# Stepwise replacements in a nanobody against a Mastrevirus capsid protein

The target is a Mastrevirus capsid protein: MSTRGKRIVTYKRDPERQKRQRKKKALGVSTWDDVARLAATPAISLRDRPSLQVAQFTWTQNKVPVVFNPGGTVYLMTMYPFGGSEAQRHANTTMTYKMSIGQEVQLDKAFYASCGMYYMQWWLVYDKASTGTLPATSTIFDTFYQNFPNTWTVARDVCHRFIVKRKWKTILTSNGVDISKPGQICAPAKQRVGVNKFFKKLGVKTEWKNSSTGDIGDIKSGALYLIGAPSHGVVCNVYGRFRVYFKSVGNQ

The starting nanobody, numbered sequentially along its chain: QVQLVESGGALVQPGGSLRLSCAASGFTVYNYEMRWYRQAPGKEREWVAYINQADGYTSYEDSVKGRFTISRDDARNTVYLQMNSLKPEDTAVYYCAKISYPPDRGIPISWGQGTQVTVSS

Computed backbone of the complex, before any changes:
């Protein structure tokens, strides 16, 4: 039996443990400490960890664009202020497991008249040794070919620090205007593309300082970044809603 | 505690230049998107310029492109707005802002107190 402190843990988990969790809820036990005392008298083994907490991020439209520039742009996803709500961490250790992504990716209007195919290269990156500041993409990746971010790999001297959890592309096209062809217009283009992704098993552990804002400066170690880099020197604007699924892990 | 203190606003003649400063405390400007806004009397506050977190990418409202430059000094934890070729329509109170994207909230904006810029002959 894990009486190992007051952390949310600690019974080994399997399908039988999930069944026992439901029985404890039916019995009305309210805390792990209560369950542990009941288990000392009768055996109660729990996989009764709370459901995953959800932090929802909204990238607004039309006030100021959320911009991804040609050198690549880094955004923190593990932002969990200390507090009591579902979106707030309840402890100074968290585990992030899942992420849903609902995005509208738009080529910046400055590039609509170009006739071309472009892409947004995306990564989810786990920074195991974050330092309270956001890294530049050139710290994370070997960015030798600036126009071709699909060629960027984690720089060899930091591959122990930065782990690419997920990687994907969003293809964009523009249909340029060919004014040399009277009465013709270019084929329809995908200057705006909707993207939906759901990632599981991210396995991001974050240790937090005793401060409460949930910003990168509050992270002692372990951050998850969403990174995007458009190809060929273009700029992309992104709108979206994200859900990041995590647990607060007790630390007494 | 987040604080933003703007300075450098003054009365100048058309065609003149000013540099506004925004000294930040309680956070590191490098980690956040920082913006300048302005508000003319009787008008809504409008976006002027921004500088992106970390990589320092900059963007400007169309009417100030080529005349205004946003920059930051990470060592001094300060954001600047260099304003050249000033016009009477640039007259406003200028505000520095810190932008963050927290979960389950809108986009909170931390504002400074503002600094008055007046362009008149």
């Amino acid at each position: 039996m894990s009486t190992r402190g007051k952390r949310i843990v600690t019974y080994k988990r399997d399908p039988e443990r999930q069944k026992r969790q439901r029985k404890k809820k039916a019995l009305g036990v309210s805390t792990w400490d209560d369950v542990a005392r009941l288990a000392a008298t009768p055996a109660i083994s729990l996989r009764d960890r709370p459901s995953l907490q959800v932090a929802q991020f909204t990238w607004t439209q039309n006030k100021v664009p959320v911009v991804f520039n040609p050198g690549g742009t880094v955004y923190l996803m593990t932002m969990y202020p200390f507090g009591g709500s579902e979106a707030q961490r309840h402890a100074n250790t968290t585990m992030t497991y899942k992420m849903s992504i609902g995005q509208e990716v738009q080529l910046d209007k400055a590039f609509y008249a170009s006739c071309g195919m472009y892409y947004m290269q995306w990564w989810l990156v786990y920074d195991k040794a974050s330092t309270g500041t956001l890294p530049a993409t050139s710290t994370i990746f070997d960015t030798f070919y600036q126009n071709f971010p699909n060629t960027w790999t984690v720089a060899r001297d930091v591959c122990h620090r930065f782990i690419v959890k997920r990687k994907w592309k969003t293809i964009l096209t523009s249909n340029g205007v060919d004014i040399s062809k009277p009465g013709q217009i270019c084929a329809p283009a995908k200057q705006r593309v909707g993207v939906n992704k759901f990632f599981k098993k991210l396995g991001v552990k974050t240790e937090w300082k005793n401060s409460s804002t949930g910003d990168i400066g509050d992270i002692k170690s372990g951050a998850l970044y969403l990174i995007g880099a458009p190809s060929h020197g273009v700029v992309c604007n992104v709108y979206g809603r994200f859900r990041v699924y995590f647990k607060s892990v007790g630390n007494q | 505690q987040v604080q933003l203190v703007e300075s450098g606003g003054a009365l100048v003649q058309p065609g003149g230049s000013l540099r506004l400063s925004c000294a930040a405390s309680g956070f590191t400007v490098y980690n956040y998107e920082m913006r300048w806004y302005r508000q003319a009397p009787g008008k809504e506050r409008e976006w002027v310029a921004y500088i992106n977190q970390a990589d320092g990418y900059t963007s400007y409202e169309d009417s100030v492109k080529g005349r205004f430059t946003i920059s930051r000094d990470d060592a001094r934890n300060t954001v600047y707005l260099q304003m050249n070729s000033l016009k009477p329509e640039d007259t406003a109170v200028y505000y520095c802002a810190k932008i963050s994207y927290p979960p389950d909230r809108g986009i909170p904006i931390s504002w400074g107190q503002g600094t008055q810029v007046t362009v008149s002959s």

All structures and outcomes here come from computed models and their scoring, and none has been confirmed by experiment.

## Step 1: D55S

D55S, in the binder's CDR2, is predicted to impair binding severely. D55 forms a hydrogen bond with target N69, and with serine there is no reliable model of the complex. The shorter, uncharged side chain may be unable to keep that bond.

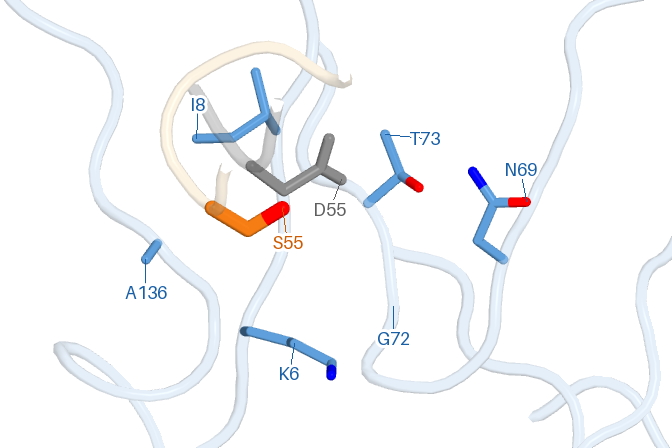
D55S near target N69, G72 and T73, with the old side chain in gray, the new one in orange and target residues in blue. These views use one predicted model apiece and draw its polar contacts as dashes; the text follows the consensus of the predictions, so the two can differ.

## Step 2: N31Y

With N31Y in CDR1, the modelled interaction gets much weaker. N31 hydrogen-bonds to the target backbone at G132 and L134 and rests against T133 and I216. The variant cannot be placed with confidence, perhaps because a bulky ring does not fit where the small amide sits.

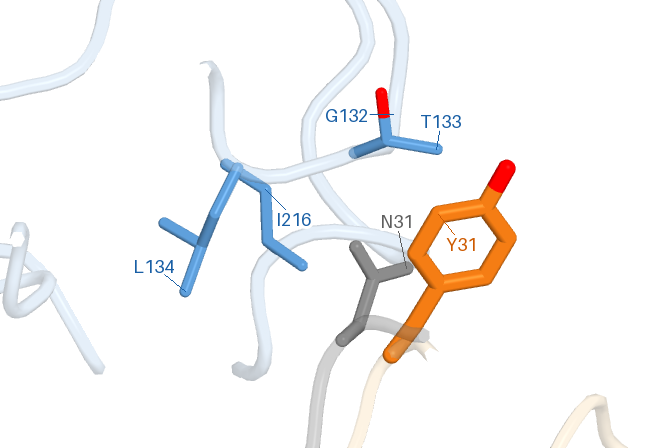
N31Y beside target G132, T133, L134 and I216.

## Step 3: Y30R

The CDR1 replacement Y30R is inferior to the starting design by the score. Y30 lies against target T133, while the arginine variant has no dependable pose. Its contacts are therefore unknown and cannot explain the result.

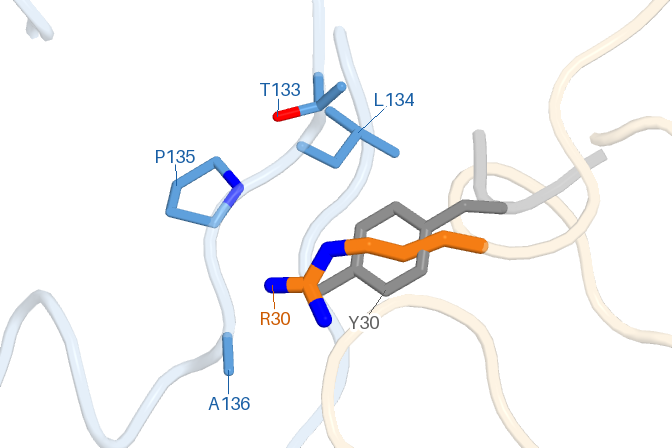
Y30R alongside target residues T133 to A136.

## Step 4: Q53M

Q53M in CDR2 is expected to hurt greatly. Q53 hydrogen-bonds to the backbone of target V74 and touches Y75 and L134. Methionine has a similar length but lacks the amide, which may be why the binder's placement becomes uncertain.

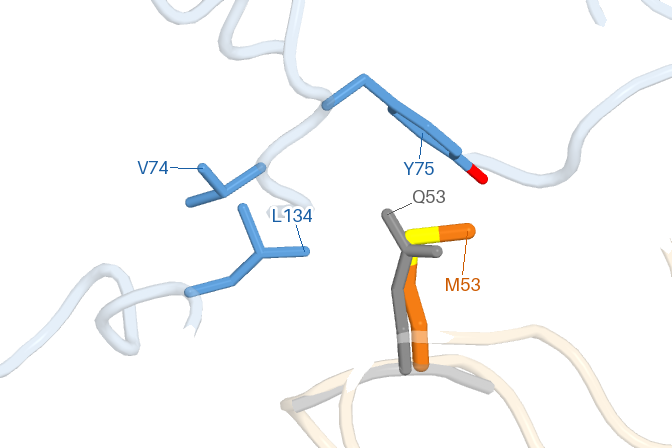
Q53M with target V74, Y75 and L134.

## Step 5: Q53L

Q53L is also far inferior by the score. Leucine could in principle suit target Y75 and L134, but it cannot bond to the V74 backbone, and no convincing complex emerges. Together, these replacements suggest that nonpolar contact is no substitute for glutamine's hydrogen bond.

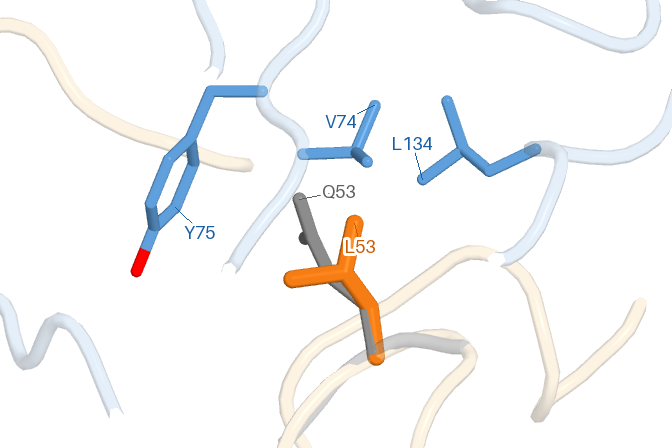
Q53L laid onto the earlier design's pose, near target V74, Y75 and L134.

## Step 6: N31T

Back in CDR1, N31T is predicted to impair binding sharply, and the pose is left unresolved. Threonine is small and polar, but its branched side chain probably cannot reproduce the amide's bonds to the target backbone at G132 and L134.

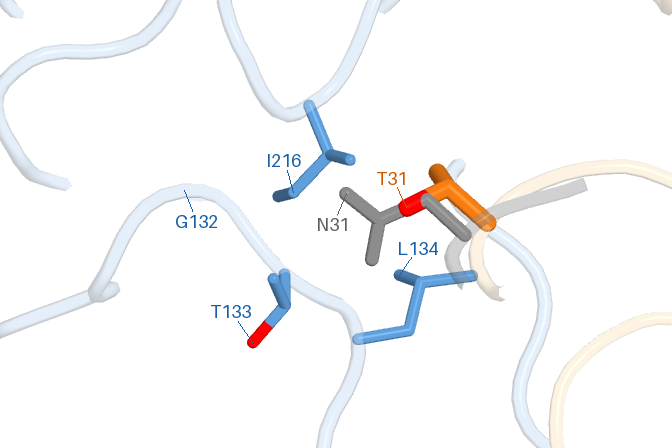
N31T next to target G132, T133, L134 and I216.

## Step 7: Y101M

The modelled interaction gets weaker with Y101M in CDR3. Y101 packs against target W59 and V66. Methionine keeps W59 but trades V66 for Y75, and binder N52 gains a hydrogen bond to target T73. These new contacts apparently do not make up for the flat aromatic ring.

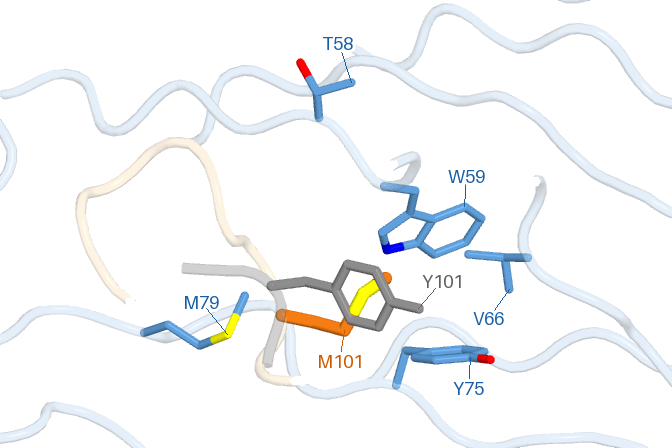
Y101M among target W59, V66, Y75 and M79.

## Step 8: Y101W

Y101W is expected to hurt considerably. Whereas tyrosine fits against target W59 and V66, tryptophan yields no trustworthy arrangement. Being aromatic seems insufficient here, and the larger ring system may crowd the site.

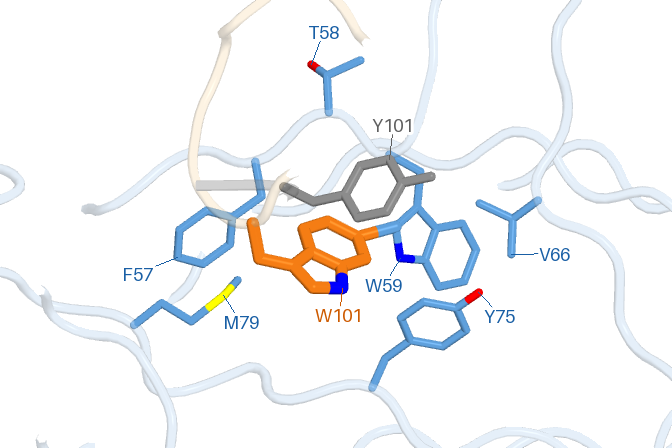
Y101W among target F57, W59, V66 and Y75.

## Step 9: N31M

By the score, N31M in CDR1 is far inferior. Methionine lacks the amide that bonds to the backbone of target G132 and L134, and the model settles on no clear pose. The starting sequence remains the best design so far.

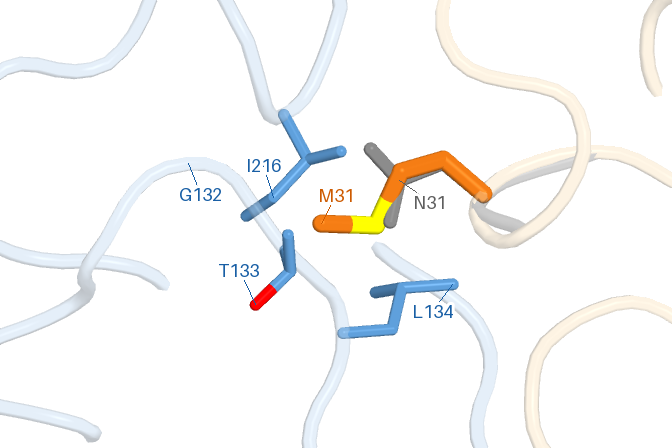
N31M laid onto the earlier design's pose, near target G132, L134 and I216.

## Step 10: Y50F

Y50F in CDR2 is predicted to improve binding greatly. Y50 contacts target V67, and phenylalanine lies against both V64 and V67. Removing the hydroxyl plausibly lets the ring meet these nonpolar valines without burying a polar group. This variant becomes the best design so far.

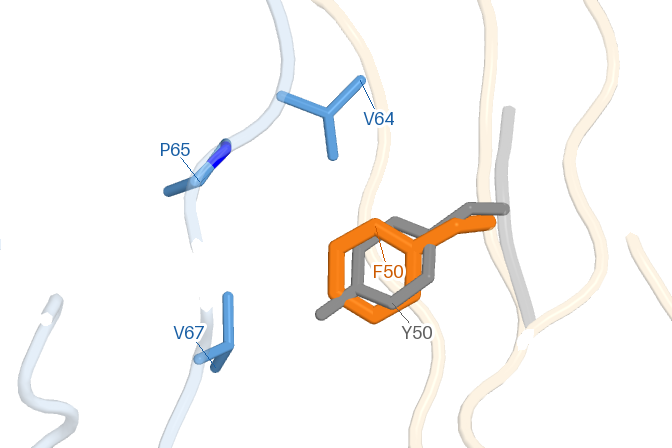
Y50F beside target V64, P65 and V67.

## Step 11: D104G

Added to Y50F, the CDR3 replacement D104G makes the modelled interaction stronger. In the Y50F design, D104 only grazes target Q56. G104 uses its own backbone to hydrogen-bond with the backbone of Q56 and with T58, both on a target strand. Binder Y57 also gains contact with target P70, and binder P103 with target M79.

Glycine's flexibility and lack of a side chain probably let the loop approach the strand closely. Y50F/D104G is carried forward.

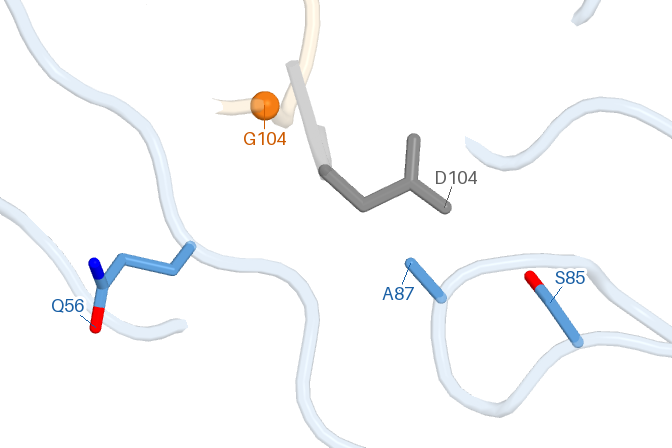
D104G with target Q56, S85 and A87.

## Step 12: Y30R added to Y50F/D104G

On this background, Y30R leaves predicted binding essentially unchanged. Arginine keeps tyrosine's contact with target T133 and adds a hydrogen bond to the L134 backbone, so an extra bond need not bring a gain. The same replacement was inferior in step 3, showing that an outcome can depend on the rest of the design. Y30 stays.

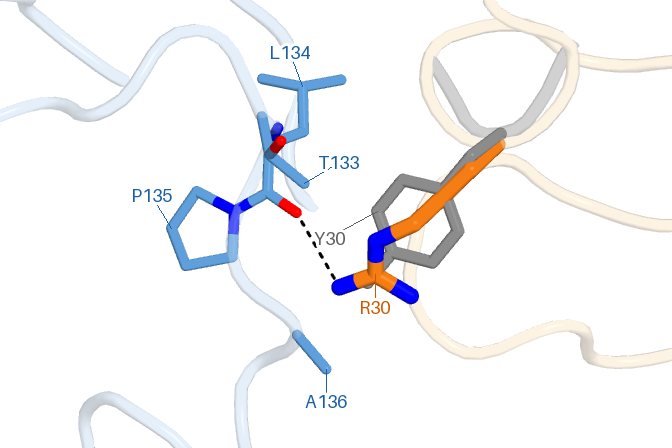
Y30R near target T133, L134, P135 and A136.

## Step 13: D55L

D55L in CDR2 is inferior by the score to the best design so far. Leucine gives up the hydrogen bond to target N69 and instead touches G71 and A136. In CDR3, P103 loses its contact with target F57, and G104 its bond to target T58. The new packing seems too little to offset these losses.

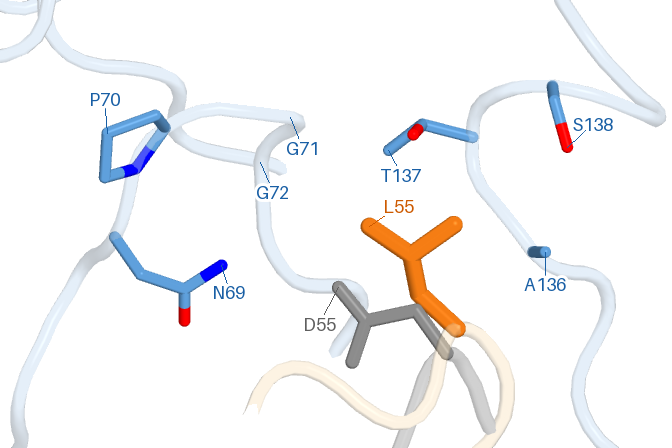
D55L near target N69, G71 and A136.

## Step 14: Y57V

With Y57V in CDR2, the modelled interaction gets far weaker. Y57 rests on target N69 and P70, and the valine variant has no well-defined placement. Aromatic rings often stack well on proline, and valine is probably too short to cover this surface.

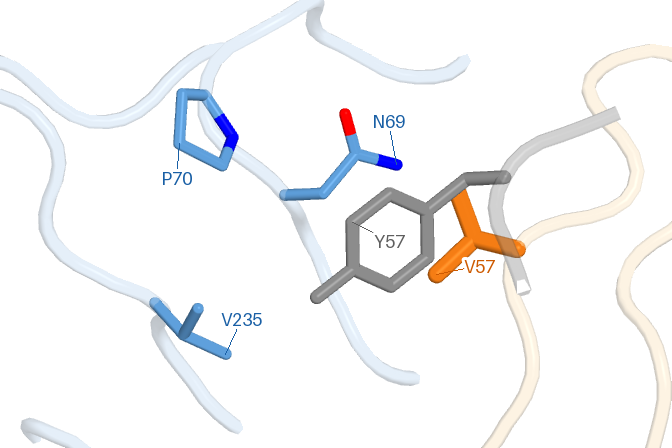
Y57V with target N69, P70 and V235.

## Step 15: D55S added to Y50F/D104G

D55S is expected to hurt on this background too. Serine merely brushes target N69 and G72, without aspartate's hydrogen bond to N69. The binder shifts, separating its P103 from target F57 and breaking the bond from G104 to target T58. As with leucine, this suggests that D55 helps hold an orientation that also suits CDR3.

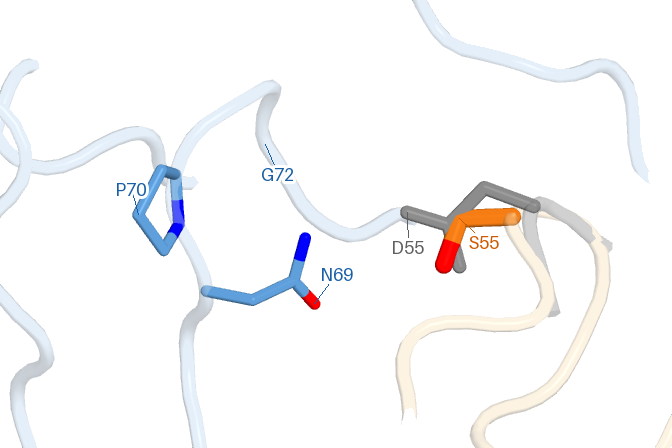
D55S beside target N69, P70 and G72.

## Step 16: N52L

N52L in CDR2 is superior by the score to Y50F/D104G. N52 hydrogen-bonds to target N69 in that design, whereas leucine packs against V67, which binder F50 also touches. Extending this nonpolar patch appears to be worth more than the lost bond, and the replacement is kept.

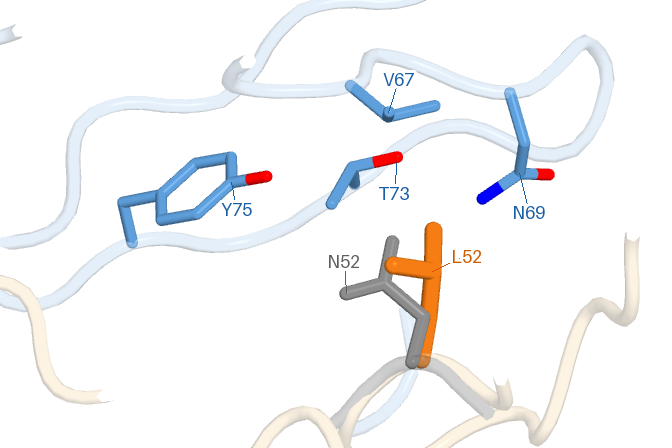
N52L among target V67, N69, T73 and Y75.

## The final design and what the target wants

The best design overall is Y50F/N52L/D104G, predicted to bind far more strongly than the start, with a confidently modelled interface.

Its sequence: QVQLVESGGALVQPGGSLRLSCAASGFTVYNYEMRWYRQAPGKEREWVAFILQADGYTSYEDSVKGRFTISRDDARNTVYLQMNSLKPEDTAVYYCAKISYPPGRGIPISWGQGTQVTVSS

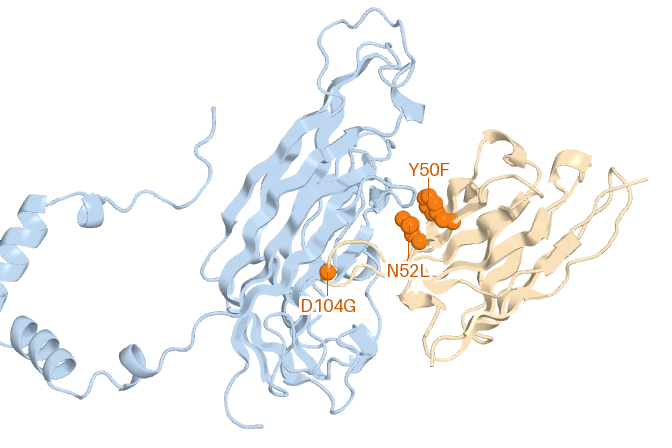
The whole final complex, with the target pale blue, the binder pale orange and the Y50F/N52L/D104G replacements as orange spheres.

The predictions favor nonpolar side chains facing target V67, namely phenylalanine at binder position 50 and leucine at 52. They also favor glycine at 104, whose backbone bonds to the target strand at Q56 and T58.

Where binder side chains bond to target backbone, the models prefer to keep the amides: N31 for G132 and L134, and Q53 for V74. Tyrosine is preferred at binder position 57, against target N69 and P70, and at 101, against target W59, V66 and Y75. Aspartate is the best residue tried at 55, although its bond to target N69 is not among the final model's contacts. Binder Y32, R35, P103 and I107 also touch the target but are untested, and position 30 tolerates arginine in the Y50F/D104G design without benefit.

The predictions argue against tyrosine, threonine or methionine at 31, nonpolar replacements at 53, serine or leucine at 55, valine at 57, and methionine or tryptophan at 101.